Editing a minibinder against a peptidase S24/S26A/S26B/S26C domain-containing protein from Eubacteriales

Target sequence: MTQETLTRSIPMEIWCQLAREGSAPPVTICLEGDSMRPLIRRGKDPVTIIPLNRPLQKGDVVLFQLGERYIVHRVWKLKPGWVQTFGDNCWNPEPWFPEEQVLGMVVKFSRNGKVHRLDTPRACVWGRMWMAIYPIRLCYKRLRSLAGRCYRRIFPKK

Starting binder sequence: ERELYLSDIFRFPELDATAYFERDRRGRLYAVNVPLSAAQRDREFLARFARALGRVLRARAEFAMDSAEVVTIDGREAYRITFRPADGDAPPAQ

This is the structural model for those sequences.
Amino acid sequence: MTQETLTRSIPMEIWCQLAREGSAPPVTICLEGDSMRPLIRRGKDPVTIIPLNRPLQKGDVVLFQLGERYIVHRVWKLKPGWVQTFGDNCWNPEPWFPEEQVLGMVVKFSRNGKVHRLDTPRACVWGRMWMAIYPIRLCYKRLRSLAGRCYRRIFPKK
Amino acid sequence: ERELYLSDIFRFPELDATAYFERDRRGRLYAVNVPLSAAQRDREFLARFARALGRVLRARAEFAMDSAEVVTIDGREAYRITFRPADGDAPPAQ
Repeated sequence: MTQETLTRSIPMEIWCQLAREGSAPPVTICLEGDSMRPLIRRGKDPVTIIPLNRPLQKGDVVLFQLGERYIVHRVWKLKPGWVQTFGDNCWNPEPWFPEEQVLGMVVKFSRNGKVHRLDTPRACVWGRMWMAIYPIRLCYKRLRSLAGRCYRRIFPKK
Repeated sequence: ERELYLSDIFRFPELDATAYFERDRRGRLYAVNVPLSAAQRDREFLARFARALGRVLRARAEFAMDSAEVVTIDGREAYRITFRPADGDAPPAQ
């Protein structure tokens, strides 16, 4: 783990420490990466996170710790004591990890001046559908990546 | 994935409080500012926040809290906590 990576995780680690103590207030932040596109845009669409207050369900968007990293991804698969997450825009899911490493749930985000809930039955159904079409999403990502590389080589200046 | 700079602004809407983290050009944290309000909840939150920050910093051993004081930023009072980096460099000015 590089020094920069450890330093970058400190702000979230503070909130997570409060959450482990049972005293974390809801927090609103912007995500660092594009792993939750198309729904949540990096740096533009603030998300609100609360401490986990119910059992996990497939399709939930959660904050979890994996090693030294704090990540916001969607719950893909569940089994007793274990969870597997998968970013909406990622090529690969995370490995299975203990559910105790899930520290918070993303309950809403703001986009273009509108608030979108992620803790409703409708949002969870959408999330499950998004996860279920994983093979098609991967195929689209590969095709788009290839097309972008070909375009840049043929038309270096757009 | 494209790795871009994440916001270092942590808003706590139920407390009407915001923590603004500051980084130097190398991405190293050197300060956090919490604008003050008259609300009593802000002082209790600040105490809990400062204790959590202290625990996180001690666990990493790479930083120590350097100062904690009320300052004026852009005409508003804020509680500013600064960190001493492990490599001995002085924190850059705001």

All structures here, and every verdict on whether an edit strengthened, weakened or preserved binding, were computed rather than measured.

The first mutant, F10M, was predicted to improve binding. On the binder's first strand, Phe10 had rested against the target's Pro11, Met12, Val27 and Ile29. Methionine gave up Met12, kept the others and reached Ile14. A flexible hydrophobic chain may fit between the target's helix and strand better than a rigid ring. This mutant became the template, the best design so far and the basis for further edits.

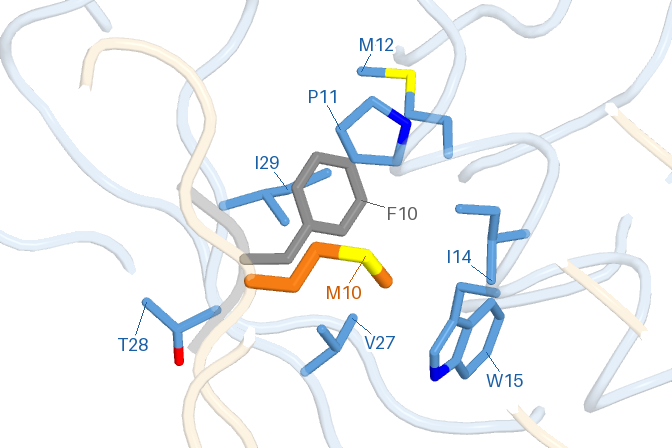
F10M among target residues including Pro11, Ile14, Val27 and Ile29, with the old side chain gray, the new one orange and the target blue. In every panel, a dashed line is a polar contact in that particular model; the text counts only contacts that most of the models share.

With L46F and E62D together, the binder was predicted to grip the target better. Position 46, on its second helix, made no steady target contact before or after, and shortening loop residue Glu62 removed a hydrogen bond to the target's Gln3. Elsewhere, the binder's Phe45 gained contact with target Leu18, and its Leu29 with target Ile10. The benefit may have been indirect, and neither edit could be credited alone. Both entered the template.

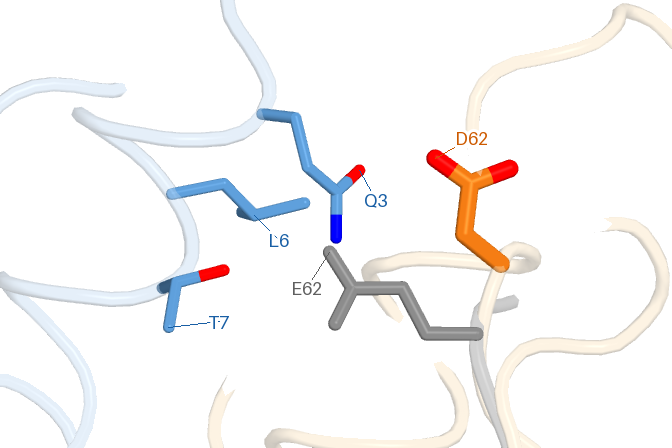
E62D beside the target's Gln3, Leu6 and Thr7.

M10F with A52D was likely to be highly detrimental to binding, and no reliable pose emerged. The first edit undid the earlier methionine substitution. The second put a charge on the binder's second helix where alanine had touched the target's Leu18. Burying a carboxylate against leucine is usually costly, though its share of the loss was not isolated. The template was unchanged.

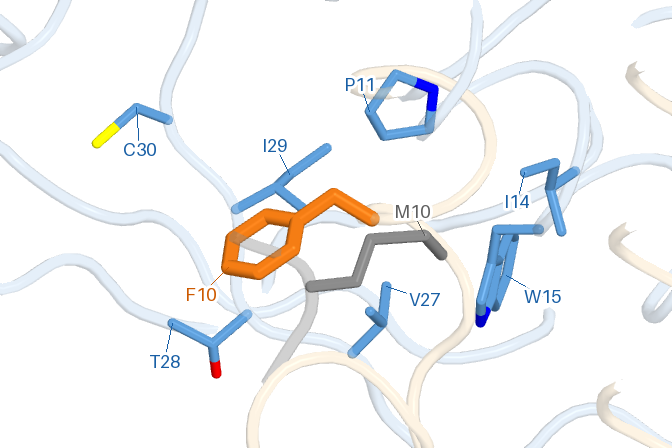
M10F laid onto the earlier pose, near the target's Pro11, Ile14, Trp15, Val27 and Ile29.

The predicted outcome for R48I with D89N was a loss, and both were dropped. Arg48, on the binder's second helix, had lain against the target's Leu18 and Ser23, hydrogen-bonded to their backbones and formed a salt bridge with Glu21. Isoleucine, with no polar tip, only grazed these residues. Binder loop position 89 had no steady contact in either form, making position 48 the likelier cause.

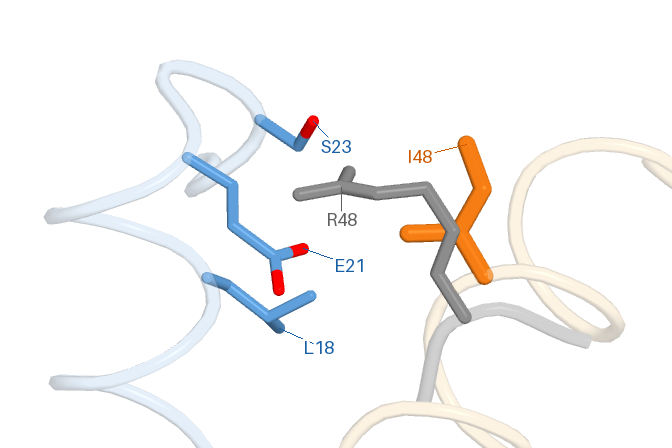
R48I facing the target's Leu18, Glu21 and Ser23.

R48L on its own was predicted to weaken binding. Leucine likewise gave up the hydrogen bonds and salt bridge, and the binder's Met10 slipped off target Ile14, as it had in the previous mutant. In this template, a hydrophobic side chain apparently could not replace arginine's reach and charge, so Arg48 stayed.

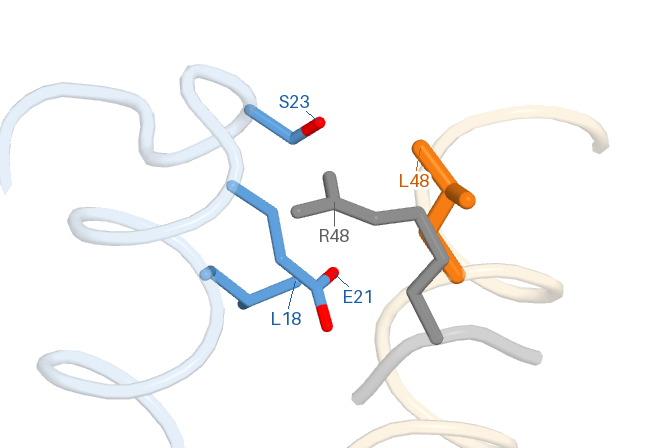
R48L with the target's Leu18, Glu21 and Ser23.

With L29Y, the binder was expected to hold the target better. Leu29, in a binder loop, had touched the target's Thr7 and Ile10, yet tyrosine made no steady contact. The pose shifted, bringing the binder's Tyr30 onto target Ile10 and its Asp8 onto target Pro11, while its Met10 left Ile14 and its Phe21 left Pro11. Asp8 also came near the target's similarly charged Glu32. These mixed changes did not clearly explain the gain. The edit joined the template.

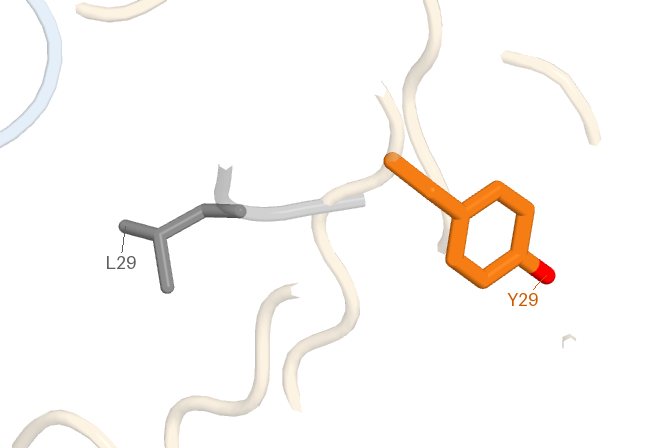
L29Y with the old binder laid onto the new pose and no target residue close enough to draw.

Relative to that template, R60I was likely to be very harmful to binding and was rejected. Arg60, on the binder's second helix, had hydrogen-bonded to the backbone of the target's Thr5, Arg8 and Ser9, lain against Ile10 and formed a salt bridge with Glu13. Isoleucine merely brushed Glu13, and the pose moved. Arginine's guanidinium group can donate hydrogen bonds in several directions, so it probably anchored this end of the interface.

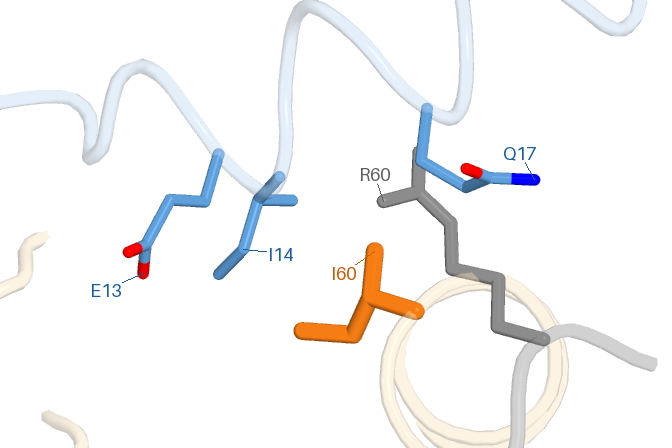
R60I near the target's Glu13, Ile14 and Gln17, with the old binder laid onto the new pose.

The computed result for R60S was a loss, though a smaller one. Serine made no steady target contact, suggesting that polarity was insufficient without length and charge. The pose shifted again, and the binder's Phe21 and Tyr29 picked up contact with target Pro11, which may have softened the damage. The template kept Arg60.

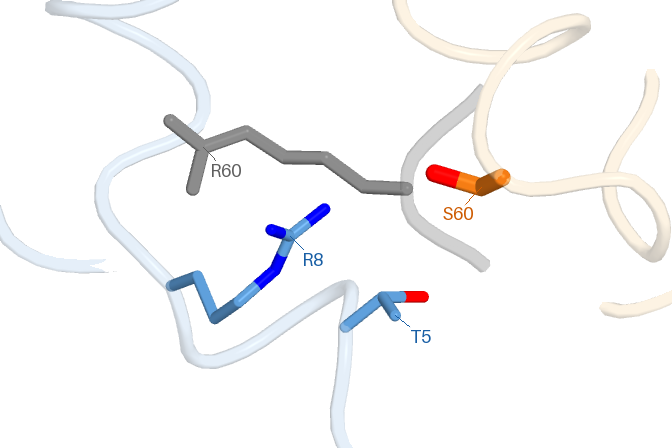
R60S near the target's Thr5 and Arg8, with the old binder laid onto the new pose.

R48D was predicted to weaken binding sharply and was discarded. Aspartate lost the backbone hydrogen bonds to the target's Leu18 and Ser23 and scarcely reached Leu18 at all. It also put a negative charge where arginine had paired with target Glu21, which may explain why it fared worse than the hydrophobic replacements. Nearby, the binder's Arg55 lost its hydrogen bond to target Gln17.

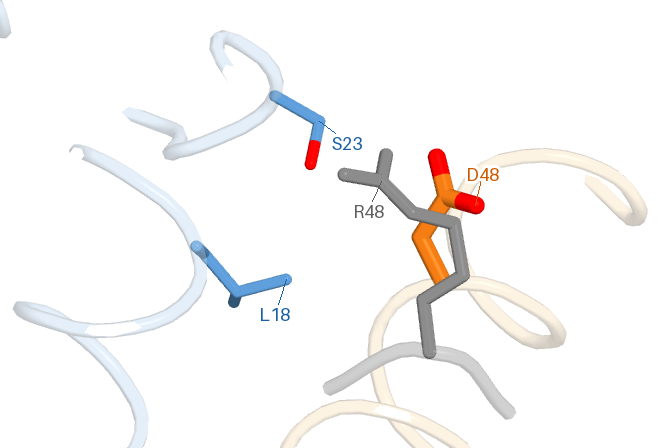
R48D beside the target's Leu18 and Ser23, with the old binder laid onto the new pose.

With M10E and L15V, the modelled grip was far worse. The binder's Met10 had sat against the target's Pro11, Val27 and Ile29, and its loop residue Leu15 against Pro25. Neither replacement kept a steady contact, and the binder adopted a different pose. A charge on a hydrophobic patch and a shortened side chain could each have contributed. Neither edit was kept.

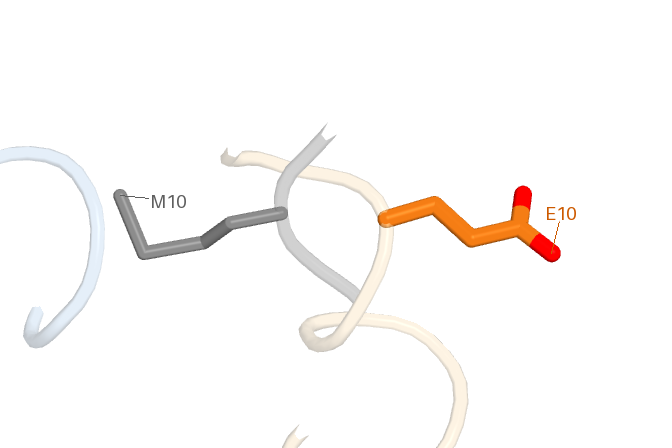
M10E with the old binder laid onto the new pose and no target residue near enough to show.

F49M was likely to be detrimental to binding, so the template stood. Phe49, on the binder's second helix, had pressed on the target's Ile14, whereas methionine only skimmed Ile14 and Leu18. The binder's Val56 also lost contact with Ile14. The same swap had helped at position 10, but this site seemed to need the ring's bulk and rigidity.

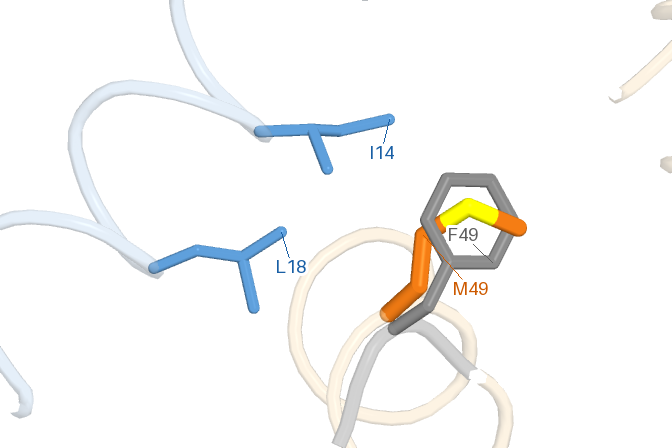
F49M next to the target's Ile14 and Leu18.

The predicted outcome for L15W was a large loss, and it was set aside. Tryptophan still touched the target's Pro25, as leucine had, but the pose shifted. The binder's Leu6 and Ser7 found new partners, while its Asp8 left target Pro11 and its Tyr30 left target Ile10. The larger ring may have fitted only by displacing the binder, and the new contacts apparently did not compensate.

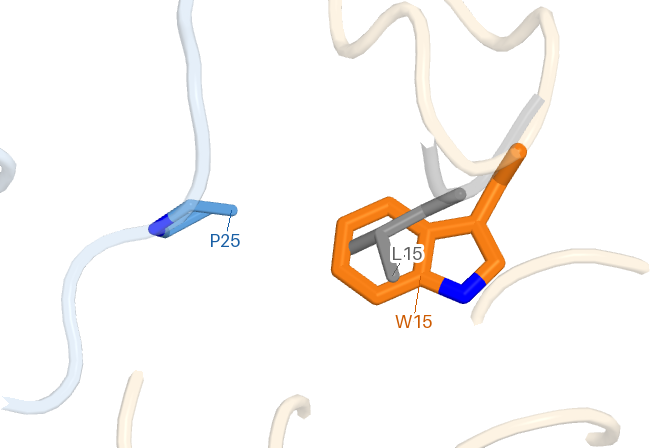
L15W against the target's Pro25.

F21Q with R60K was predicted to weaken binding greatly, leaving no trustworthy pose. Phe21, on the binder's second strand, had covered the target's Ile14, a poor partner for polar glutamine. Lysine preserved the charge at binder position 60 but could not offer arginine's spread of hydrogen bonds. Either edit might have been responsible, and both were dropped.

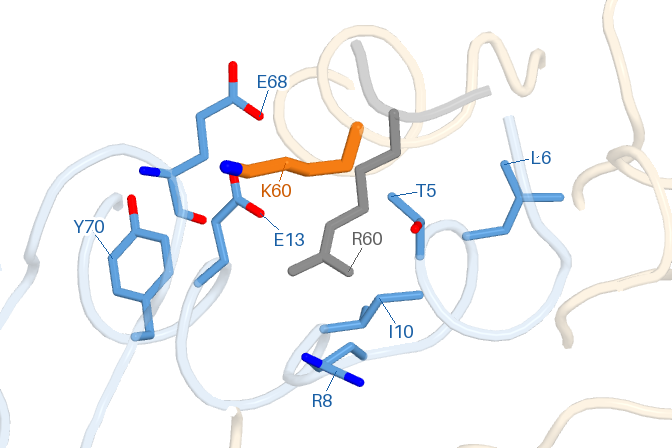
R60K laid onto the earlier pose, near target residues including Thr5, Arg8, Ile10 and Glu13.

With S7V and R48L, the binder was predicted to grip about as well as the template, which was retained. Position 7, on its first strand, had no steady contact either way. Leu48 again lost arginine's polar bonds, while the binder's Phe21 gained contact with target Ile10. R48L alone had hurt an earlier template, so either S7V or the intervening L29Y may have offset its cost. The contacts did not settle which.

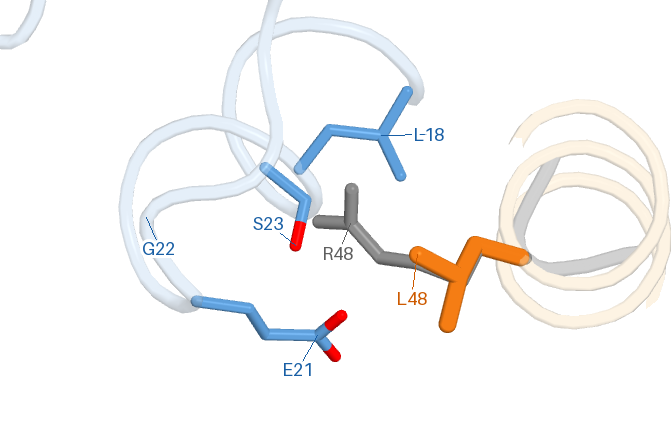
R48L near the target's Leu18, Glu21, Gly22 and Ser23.

F45L was likely to be severely detrimental to binding, and gave no dependable pose. Phe45, on the binder's second helix, had spanned Leu18 in the target's helix and Pro25 in the following loop. Leucine is also hydrophobic, but was perhaps too small to bridge them. The template kept phenylalanine.

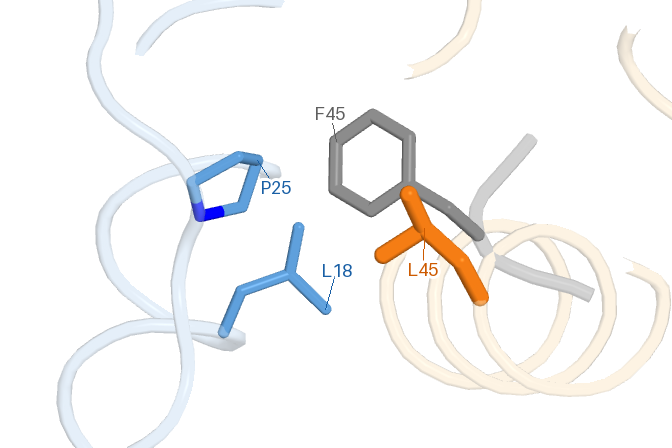
F45L with the target's Leu18 and Pro25.

The computed result for F12Y with Y30A was a heavy loss, and neither was adopted. On the binder's first strand, Tyr12 kept phenylalanine's contacts with the target's Pro25 and Val27. On its third strand, Ala30 lost tyrosine's contact with target Ile10. That made the truncation the more obvious suspect, although a cost from the added hydroxyl at position 12 could not be excluded.

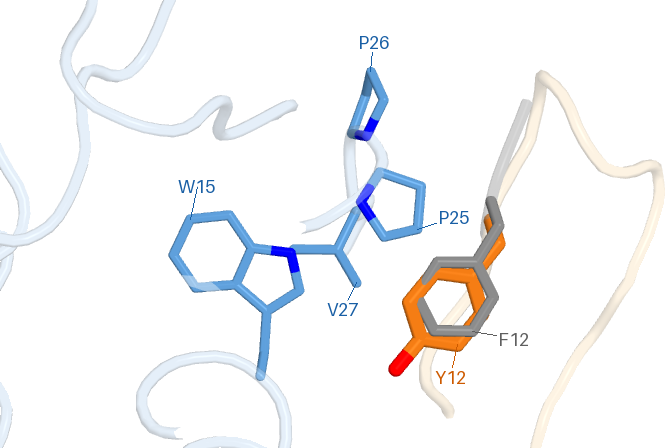
F12Y among the target's Trp15, Pro25, Pro26 and Val27.

P13I was predicted to weaken binding drastically, with no convincing pose, and was rejected. The binder's Pro13 had made only glancing contact with the target's Pro26, Val27 and Thr28, so lost contacts explained little. Proline restricts the backbone, and may have shaped the loop that positioned the binder's Phe12 and Leu15.

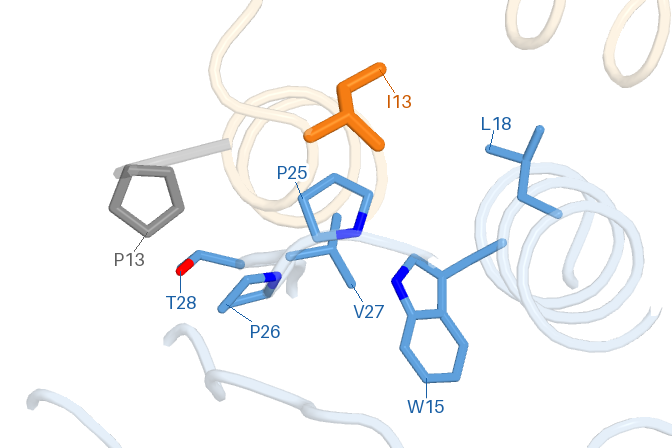
P13I laid onto the earlier pose, near target residues including Pro26, Val27 and Thr28.

The best design overall carried F10M, L29Y, L46F and E62D. It was predicted to bind far better than the starting binder, with a confidently modelled interface.

Final binder sequence: ERELYLSDIMRFPELDATAYFERDRRGRYYAVNVPLSAAQRDREFFARFARALGRVLRARADFAMDSAEVVTIDGREAYRITFRPADGDAPPAQ

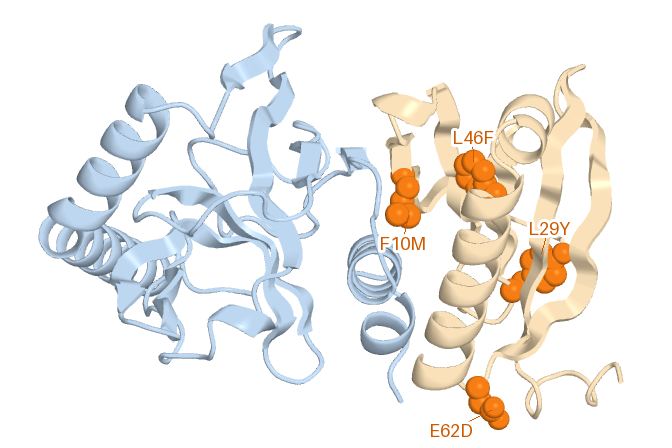
The final complex, with the target pale blue, the binder pale orange and side chains that differ from the start as orange spheres.

For this target, the predictions favored well-fitted hydrophobic side chains over its helix, loop and strand. On the binder, that meant methionine at 10 against target Pro11, Val27 and Ile29, phenylalanine at 45 across Leu18 and Pro25, phenylalanine at 49 on Ile14, and leucine at 15 on Pro25. The binder's Phe12, Phe21, Tyr30 and Ala52 added to this surface, though they were changed only in pairs with other edits. Its Arg11 made a backbone hydrogen bond to the target's strand at Thr28.

Around that surface, the predictions favored long, positive side chains, above all binder Arg60 for target Glu13 and the nearby backbone, and less strictly binder Arg48 for Glu21. They also favored Pro13 and Tyr29 in the binder, despite little direct contact. The changes to avoid were acidic residues facing the hydrophobic patch or target Glu21, smaller replacements for binder Phe45 and Phe49, a bulky ring at 15, and loss of the arginine at 60.